# Mutations in a minibinder designed against a YtkA-like protein

The target is a YtkA-like protein from Alphaproteobacteria.

Target sequence: MRVLAFLAGLSAAPALACAPDPDALALTPEATASLVAYATLAPGRLSQPFEMQLVFCGEDAPAIQRVEVSAIMPAHQHGMNYEPVVTALDDGRFSVSGMVFHMPGSWQVQVAAFGDGEPVFYTLEVEAR

Starting binder sequence: MGLEIKKRIEEPNLVIVIVEQEDEDEFRLKVQVKSPNFYFERILKLPTKKQVLSYLNMRLNLLQTGNDIKFKFAGEEDKKKLIKLIKEVIKELE

Predicted complex (target, then binder):
Amino acid sequence: MRVLAFLAGLSAAPALACAPDPDALALTPEATASLVAYATLAPGRLSQPFEMQLVFCGEDAPAIQRVEVSAIMPAHQHGMNYEPVVTALDDGRFSVSGMVFHMPGSWQVQVAAFGDGEPVFYTLEVEAR
Amino acid sequence: MGLEIKKRIEEPNLVIVIVEQEDEDEFRLKVQVKSPNFYFERILKLPTKKQVLSYLNMRLNLLQTGNDIKFKFAGEEDKKKLIKLIKEVIKELE
Repeated sequence: MRVLAFLAGLSAAPALACAPDPDALALTPEATASLVAYATLAPGRLSQPFEMQLVFCGEDAPAIQRVEVSAIMPAHQHGMNYEPVVTALDDGRFSVSGMVFHMPGSWQVQVAAFGDGEPVFYTLEVEAR
Repeated sequence: MGLEIKKRIEEPNLVIVIVEQEDEDEFRLKVQVKSPNFYFERILKLPTKKQVLSYLNMRLNLLQTGNDIKFKFAGEEDKKKLIKLIKEVIKELE
């Protein structure tokens, strides 16, 4: 009985190196998905380019080969004027540059992840002022 | 160049679904929903027909089970028309 309680408390957690930033927002999958996605972004002032960081968490995150990013304004019937550029970093991490919110209001960020299996689709609601 | 499939509904409060092959390696899928106070659009460049079918089947399942909270239709007839259109596109791609 002495071996049980304290040794279990010191066991290393599985080293899933998925530690999103404290300010990261969880993306909403459009269907059930085991692959969880986080976004870190700070849009700043309208019409100023900003960067978004994407981190995918789960066993299949290293298998992601391509990510597509877009955004729309459901209330205003349009999206971003230019496609952002997505750059792969390390295992399940991507940098997105050239994001521009040119109008105030609610934006729906749209993310699609493509790997060896079925693609996964996400959304994130972001307010721009 | 390849298979070109286009399906459209062109009515004031309805959805447009377009699937066409952009080149030998990519399909362009566009799903668009318009209603008086709502607009949704998703445009994807998908490298394979399998991935096009995967997205369409996912969308169809969400619509048919009432779990597609991203769409705000003007009425149930518009939702039924989108479901019918998606089924027709899936059938043509299979």

All structures and effects on binding described here come from computation, not experiment.

(1) The binder mutations Arg42→Glu, Leu44→Tyr and Ser54→Arg are predicted to be very harmful. In the starting design, strand residues Arg42 and Leu44 form a salt bridge with target Glu30 and rest on target Phe121, respectively, while helix residue Ser54 hydrogen-bonds to target Glu118. The mutant has no reliable pose. Repulsion between the new glutamate and Glu30 is one possible cause.

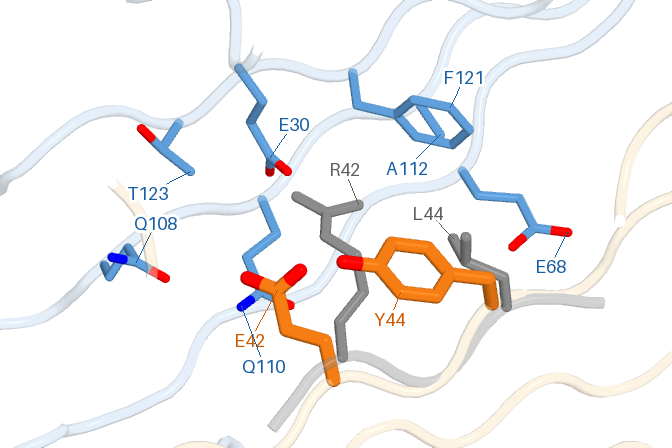
Arg42→Glu and Leu44→Tyr overlaid on the incumbent's pose near target Glu30 and Phe121, with old side chains gray, new ones orange and target residues blue. The close-ups each come from a single predicted structure, whose polar contacts are dashed; a bond that most other predictions lack is treated as absent in the text.

(2) With Tyr39→Val, the binder is predicted to bind worse. The strand tyrosine lies against target Pro74 and Gln77 and makes a backbone hydrogen bond to Pro74. The mutant's placement is uncertain, but valine is probably too short to cover this surface.

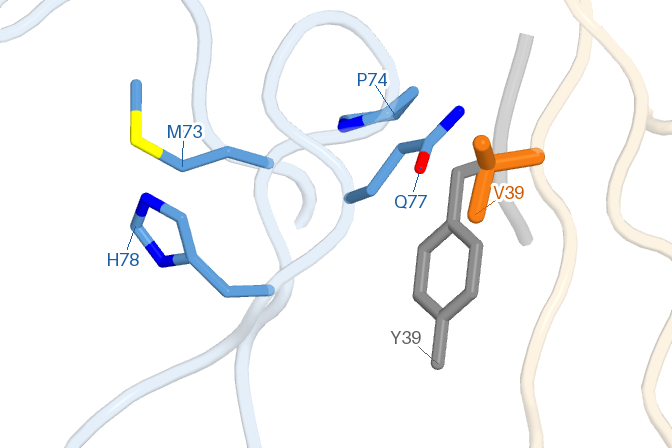
Tyr39→Val overlaid on the incumbent's pose near target Pro74 and Gln77.

(3) The combination Phe38→Leu, Phe40→His and Leu44→Tyr underperforms severely in silico. In the incumbent, Phe38 contacts target Pro74, Phe40 only grazes the target, and Leu44 meets target Phe121. No dependable complex emerges, and the loss cannot be assigned to any one of these strand positions.

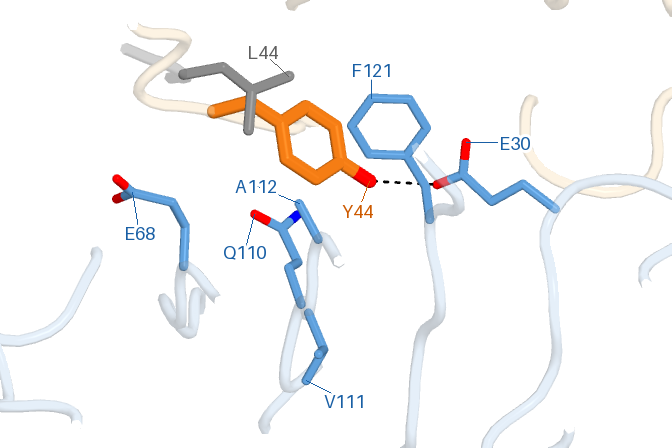
Leu44→Tyr beside target Ala112 and Phe121.

(4) For Tyr39→His, Gln51→Lys and Arg59→Lys, the predicted effect is strongly negative. The original residues contact target Pro74 and Gln77, Pro119, and Glu30, respectively. Histidine offers a smaller, more polar ring, and lysine keeps arginine's charge with fewer hydrogen-bond donors. Either might matter, but the mutant's contacts are unresolved.

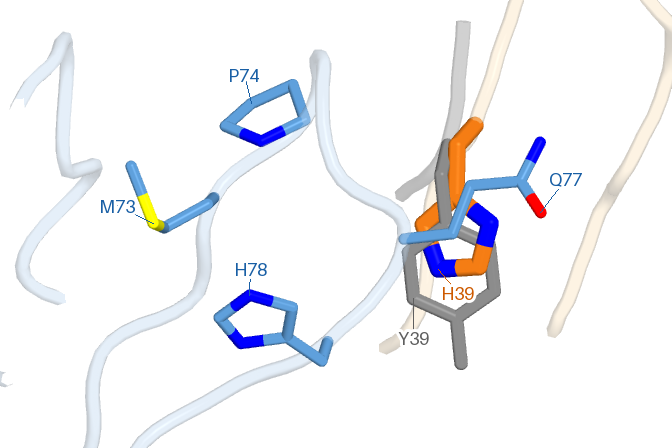
Tyr39→His overlaid on the incumbent's pose near target Pro74 and Gln77.

(5) Leu44→Lys alone is predicted to diminish binding sharply, leaving no credible pose. Leucine presents a nonpolar surface to the ring of target Phe121. A lysine there would probably have to shed water from its charged tip with little compensation.

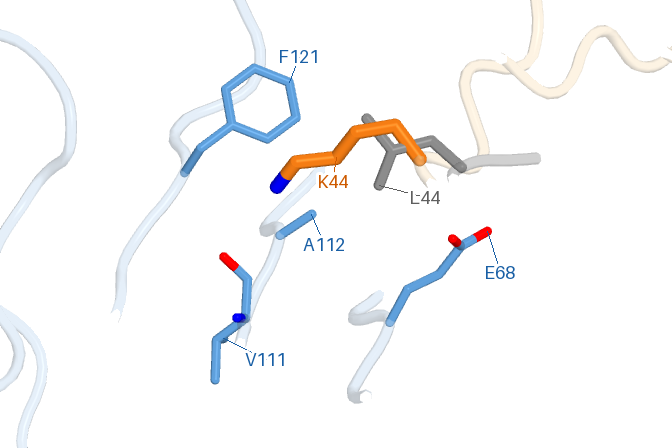
Leu44→Lys overlaid on the incumbent's pose near target Ala112 and Phe121.

(6) Glu41→Tyr is predicted to be harmful. This strand position hydrogen-bonds to target Gln110 through its backbone, which tyrosine could also do in principle. The mutant cannot be placed reliably, and the contacts do not explain the loss.

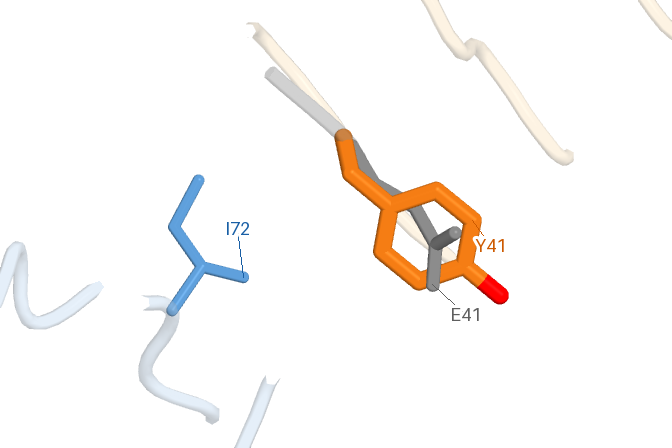
Glu41→Tyr beside target Ile72.

(7) Ser54→Ala is predicted to be harmless, with essentially no change in binding. The helix gives up its hydrogen bond to target Glu118, and alanine rests on target Pro119 instead. Binder Glu41 and Leu62 also reach target Ile72 and Ala31. The added packing may offset the lost bond. The starting design remains the incumbent.

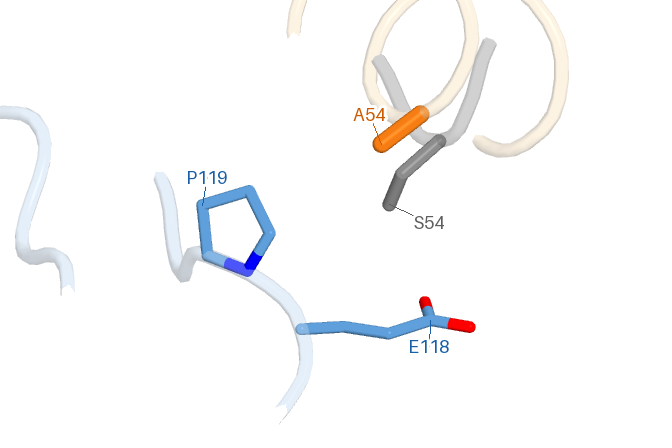
Ser54→Ala beside target Glu118 and Pro119.

(8) The mutant carrying Tyr39→Phe, Gln51→Glu and Tyr55→Leu outperforms the incumbent in silico and replaces it. Phe39 keeps the packing on target Pro74 and Gln77 and extends it to Ile72 and His78, though without the earlier backbone bond. On the helix, Glu51 has no persistent contact, while Leu55 touches target Pro119 as well as Phe121. Binder Arg42 and Ser54 lose hydrogen bonds to target Tyr122 and Glu118. Broader nonpolar contact may outweigh these losses, but no single mutation can be credited.

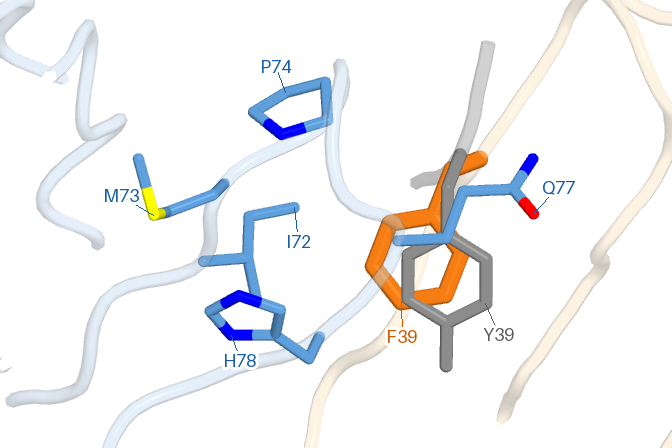
Tyr39→Phe beside target Ile72, Pro74, Gln77 and His78.

(9) A large negative effect is predicted for Phe39→Ser, Glu41→Thr and Leu44→Ile, and the binding mode becomes uncertain. Serine removes the ring covering target Ile72 and Pro74, while isoleucine reshapes the side chain lying on target Phe114 and Phe121. Lost packing is a plausible cause, although threonine, at the position bonded to target Gln110, may also contribute.

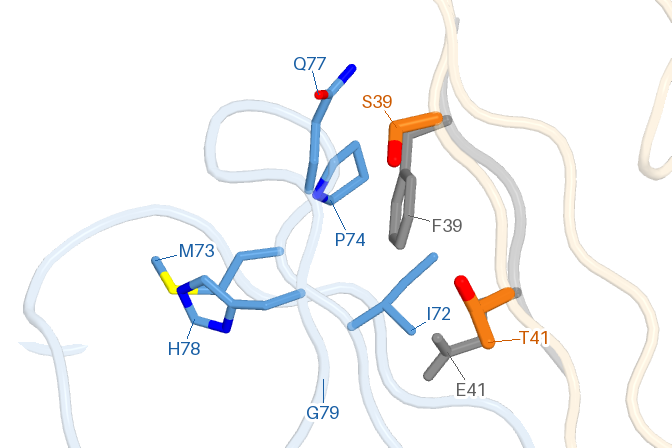
Phe39→Ser and Glu41→Thr overlaid on the incumbent's pose near target Ile72, Pro74 and Gln77.

(10) With Arg42→Leu, Leu55→Ala and Ile69→Ala, the design is predicted to bind much worse. Leucine cannot reproduce the salt bridge to target Glu30, and the alanines shorten side chains that touch target Pro119 and Phe121 (from the helix) and Glu30 (from a loop). These combined losses may explain why no convincing pose is found.

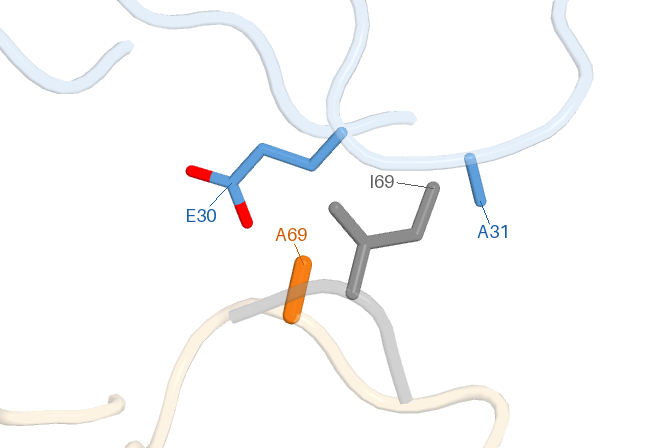
Ile69→Ala overlaid on the incumbent's pose near target Glu30 and Ala31.

(11) Phe39→Gln, Leu44→Lys and Leu46→Trp together are predicted to diminish binding greatly. Polar side chains replace those on target Pro74 and Phe121, and a bulky ring replaces the loop leucine on target Phe114. The complex is poorly defined. Given mutant 5, Lys44 may be enough to account for the result.

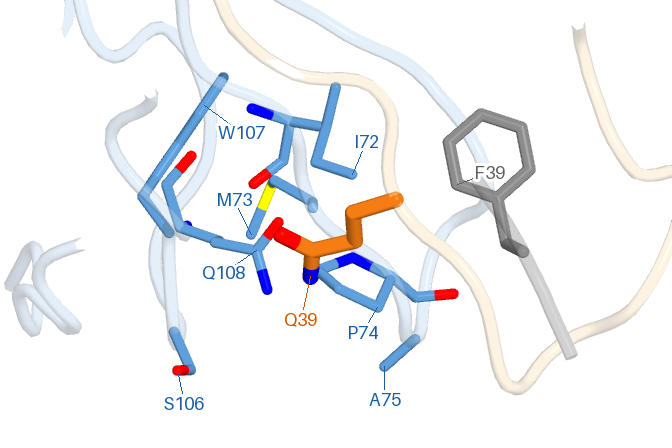
Phe39→Gln overlaid on the incumbent's pose near target Ile72 and Pro74.

(12) The set Phe39→Glu, Leu44→Met and Lys70→Glu underperforms badly in silico and yields no trustworthy pose. Methionine keeps position 44 nonpolar, but Glu39 brings charge to the patch around target Pro74. Loop residue Lys70 touches target Glu30 and hydrogen-bonds to target Gln108, so reversing its charge could add repulsion from Glu30.

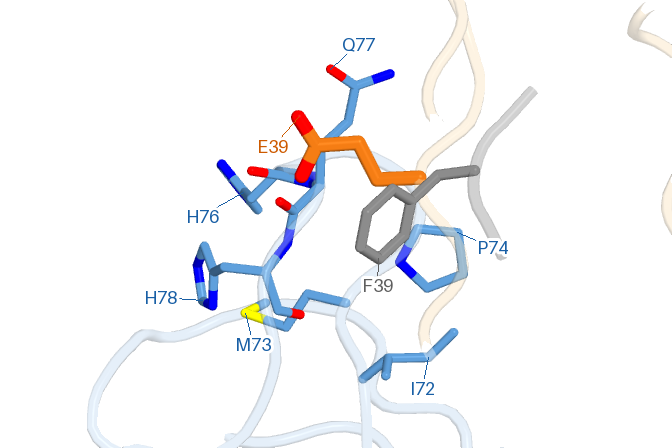
Phe39→Glu overlaid on the incumbent's pose near target Ile72, Pro74 and Gln77.

(13) Leu46→Arg is predicted to boost binding substantially, and this mutant becomes the incumbent. Leucine touches target Phe114, whereas arginine makes no lasting target contact. The pose shifts, and binder Gln32 and Asn37 gain hydrogen bonds to target Gln77 and the Ala75 backbone. Binder Leu44 leaves target Phe121, binder Lys45 loses its backbone bond to target Arg66, and binder Glu26 comes near the like-charged target Glu83. The benefit appears indirect, perhaps arising from the new seating.

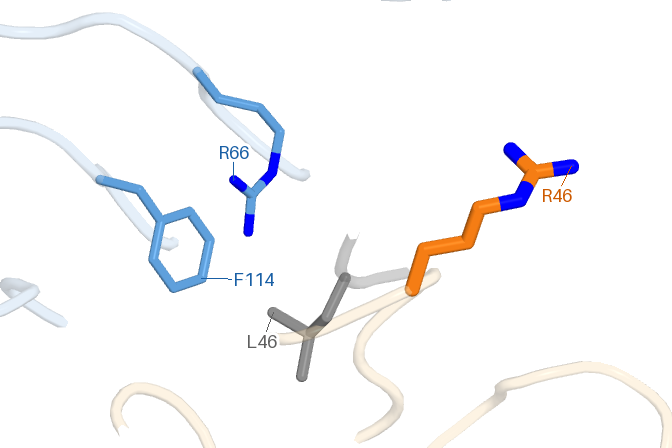
Leu46→Arg beside target Arg66 and Phe114.

(14) Lys45→Asn, Glu51→Leu and Met58→Leu are predicted to be highly harmful. In the shifted incumbent, Lys45 and Glu51 form salt bridges with target Glu83 and Arg66, respectively, and helix residue Met58 lies across target Glu30, Ala31 and Phe121. The mutant's pose is unresolved, but neutral side chains cannot maintain those salt bridges, which may explain the drop.

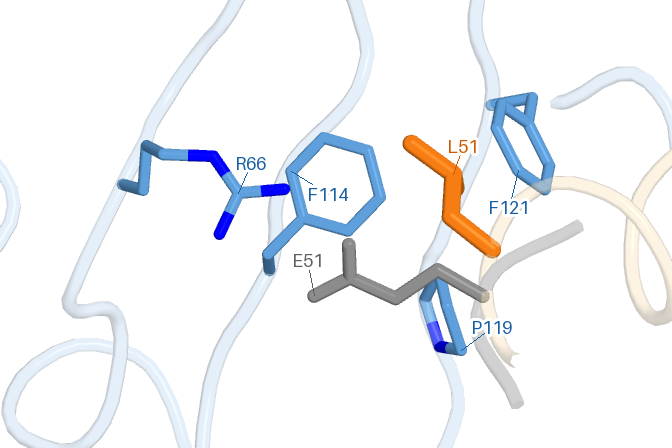
Glu51→Leu overlaid on the incumbent's pose near target Arg66 and Phe114.

(15) The predicted effect of Phe40→Lys, Glu41→Asn and Arg42→Phe is markedly negative, with no well-defined complex. Phe40 makes only marginal target contact, and Glu41 bonds to target Gln110 through its backbone. Arg42 pairs with target Glu30 while lying along Gln110 and Phe121. Losing its charge is a likely contributor, though the mutations are not separated.

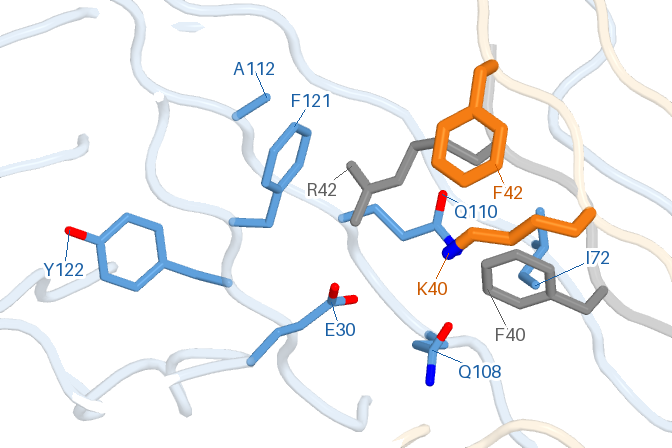
Arg42→Phe and Phe40→Lys near target Glu30, Gln110 and Phe121.

(16) With Lys45→Phe alone, the binder is predicted to bind far worse. This strand position keeps its backbone hydrogen bond to target Glu68 and still touches target Glu83, but the salt bridge disappears. Binder Gln32 and Asn37 also lose their hydrogen bonds to target Gln77 and Ala75. The positive charge may therefore help hold the wider pose.

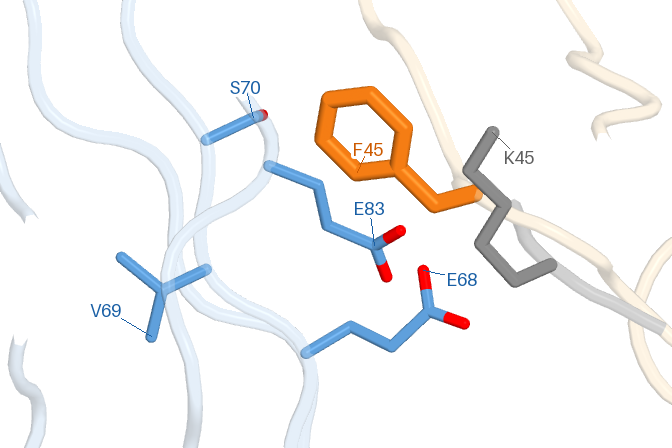
Lys45→Phe beside target Glu68 and Glu83.

(17) Leu55→Tyr, Lys70→Leu and Phe73→Lys together are predicted to be helpful and are carried forward. The restored Tyr55 rests on target Phe121, as leucine did. Leu70 trades a hydrogen bond to target Thr123 for packing on Thr123 and Glu30, while loop position 73 has no stable target contact before or after. Binder Leu44 regains target Phe121, binder Leu62 reaches target Ala31, and binder Glu26 no longer sits close to target Glu83. Backbone bonds from binder Phe38 and Phe39 are lost. Better packing and less repulsion may explain the gain, but individual contributions are unknown.

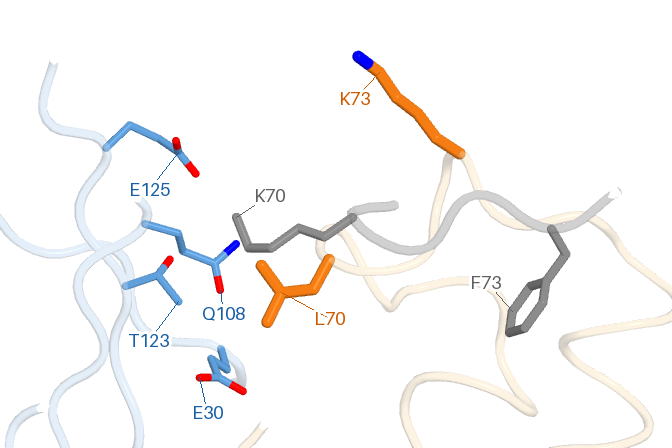
Lys70→Leu and Phe73→Lys with target Glu30 and Thr123.

Mutant 17 is the best design overall and is predicted to bind far better than the starting design, with a confidently modelled interface. It carries Tyr39→Phe, Leu46→Arg, Gln51→Glu, Lys70→Leu and Phe73→Lys.

Final binder sequence: MGLEIKKRIEEPNLVIVIVEQEDEDEFRLKVQVKSPNFFFERILKRPTKKEVLSYLNMRLNLLQTGNDILFKKAGEEDKKKLIKLIKEVIKELE

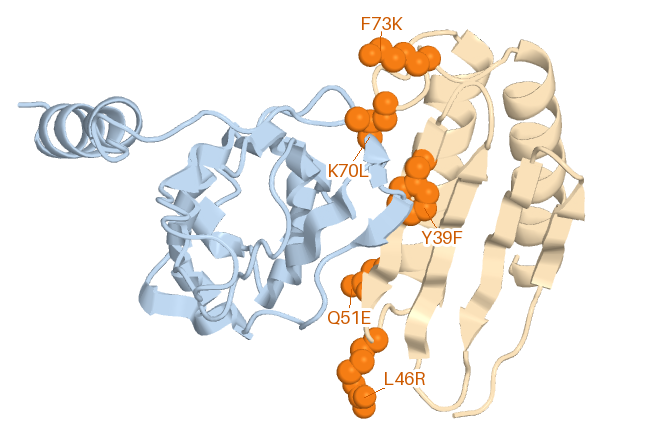
The final complex, with the target pale blue, the binder pale orange and side chains that differ from the start as orange spheres.

The predictions favor a binder that covers two nonpolar patches on this target. The patch at target Ile72 and Pro74 suits phenylalanine or tyrosine at binder position 39, with binder Gln32 and Asn37 hydrogen-bonding to nearby target Gln77. Target Phe121 suits leucine at binder position 44, tyrosine or leucine at 55, and methionine at 58.

Around these patches, the favored designs match charges: binder Arg42 and Arg59 face target Glu30, binder Lys45 faces target Glu83, and binder Glu51 faces target Arg66. Binder position 46 does better in silico as arginine than as leucine despite making no steady contact, and position 54 tolerates alanine.

Single mutations argue against valine at binder position 39, tyrosine at 41, lysine at 44 and phenylalanine at 45. Combined mutations suggest, less firmly, avoiding small or strongly polar residues at 39 and any loss of the positive charge at 42.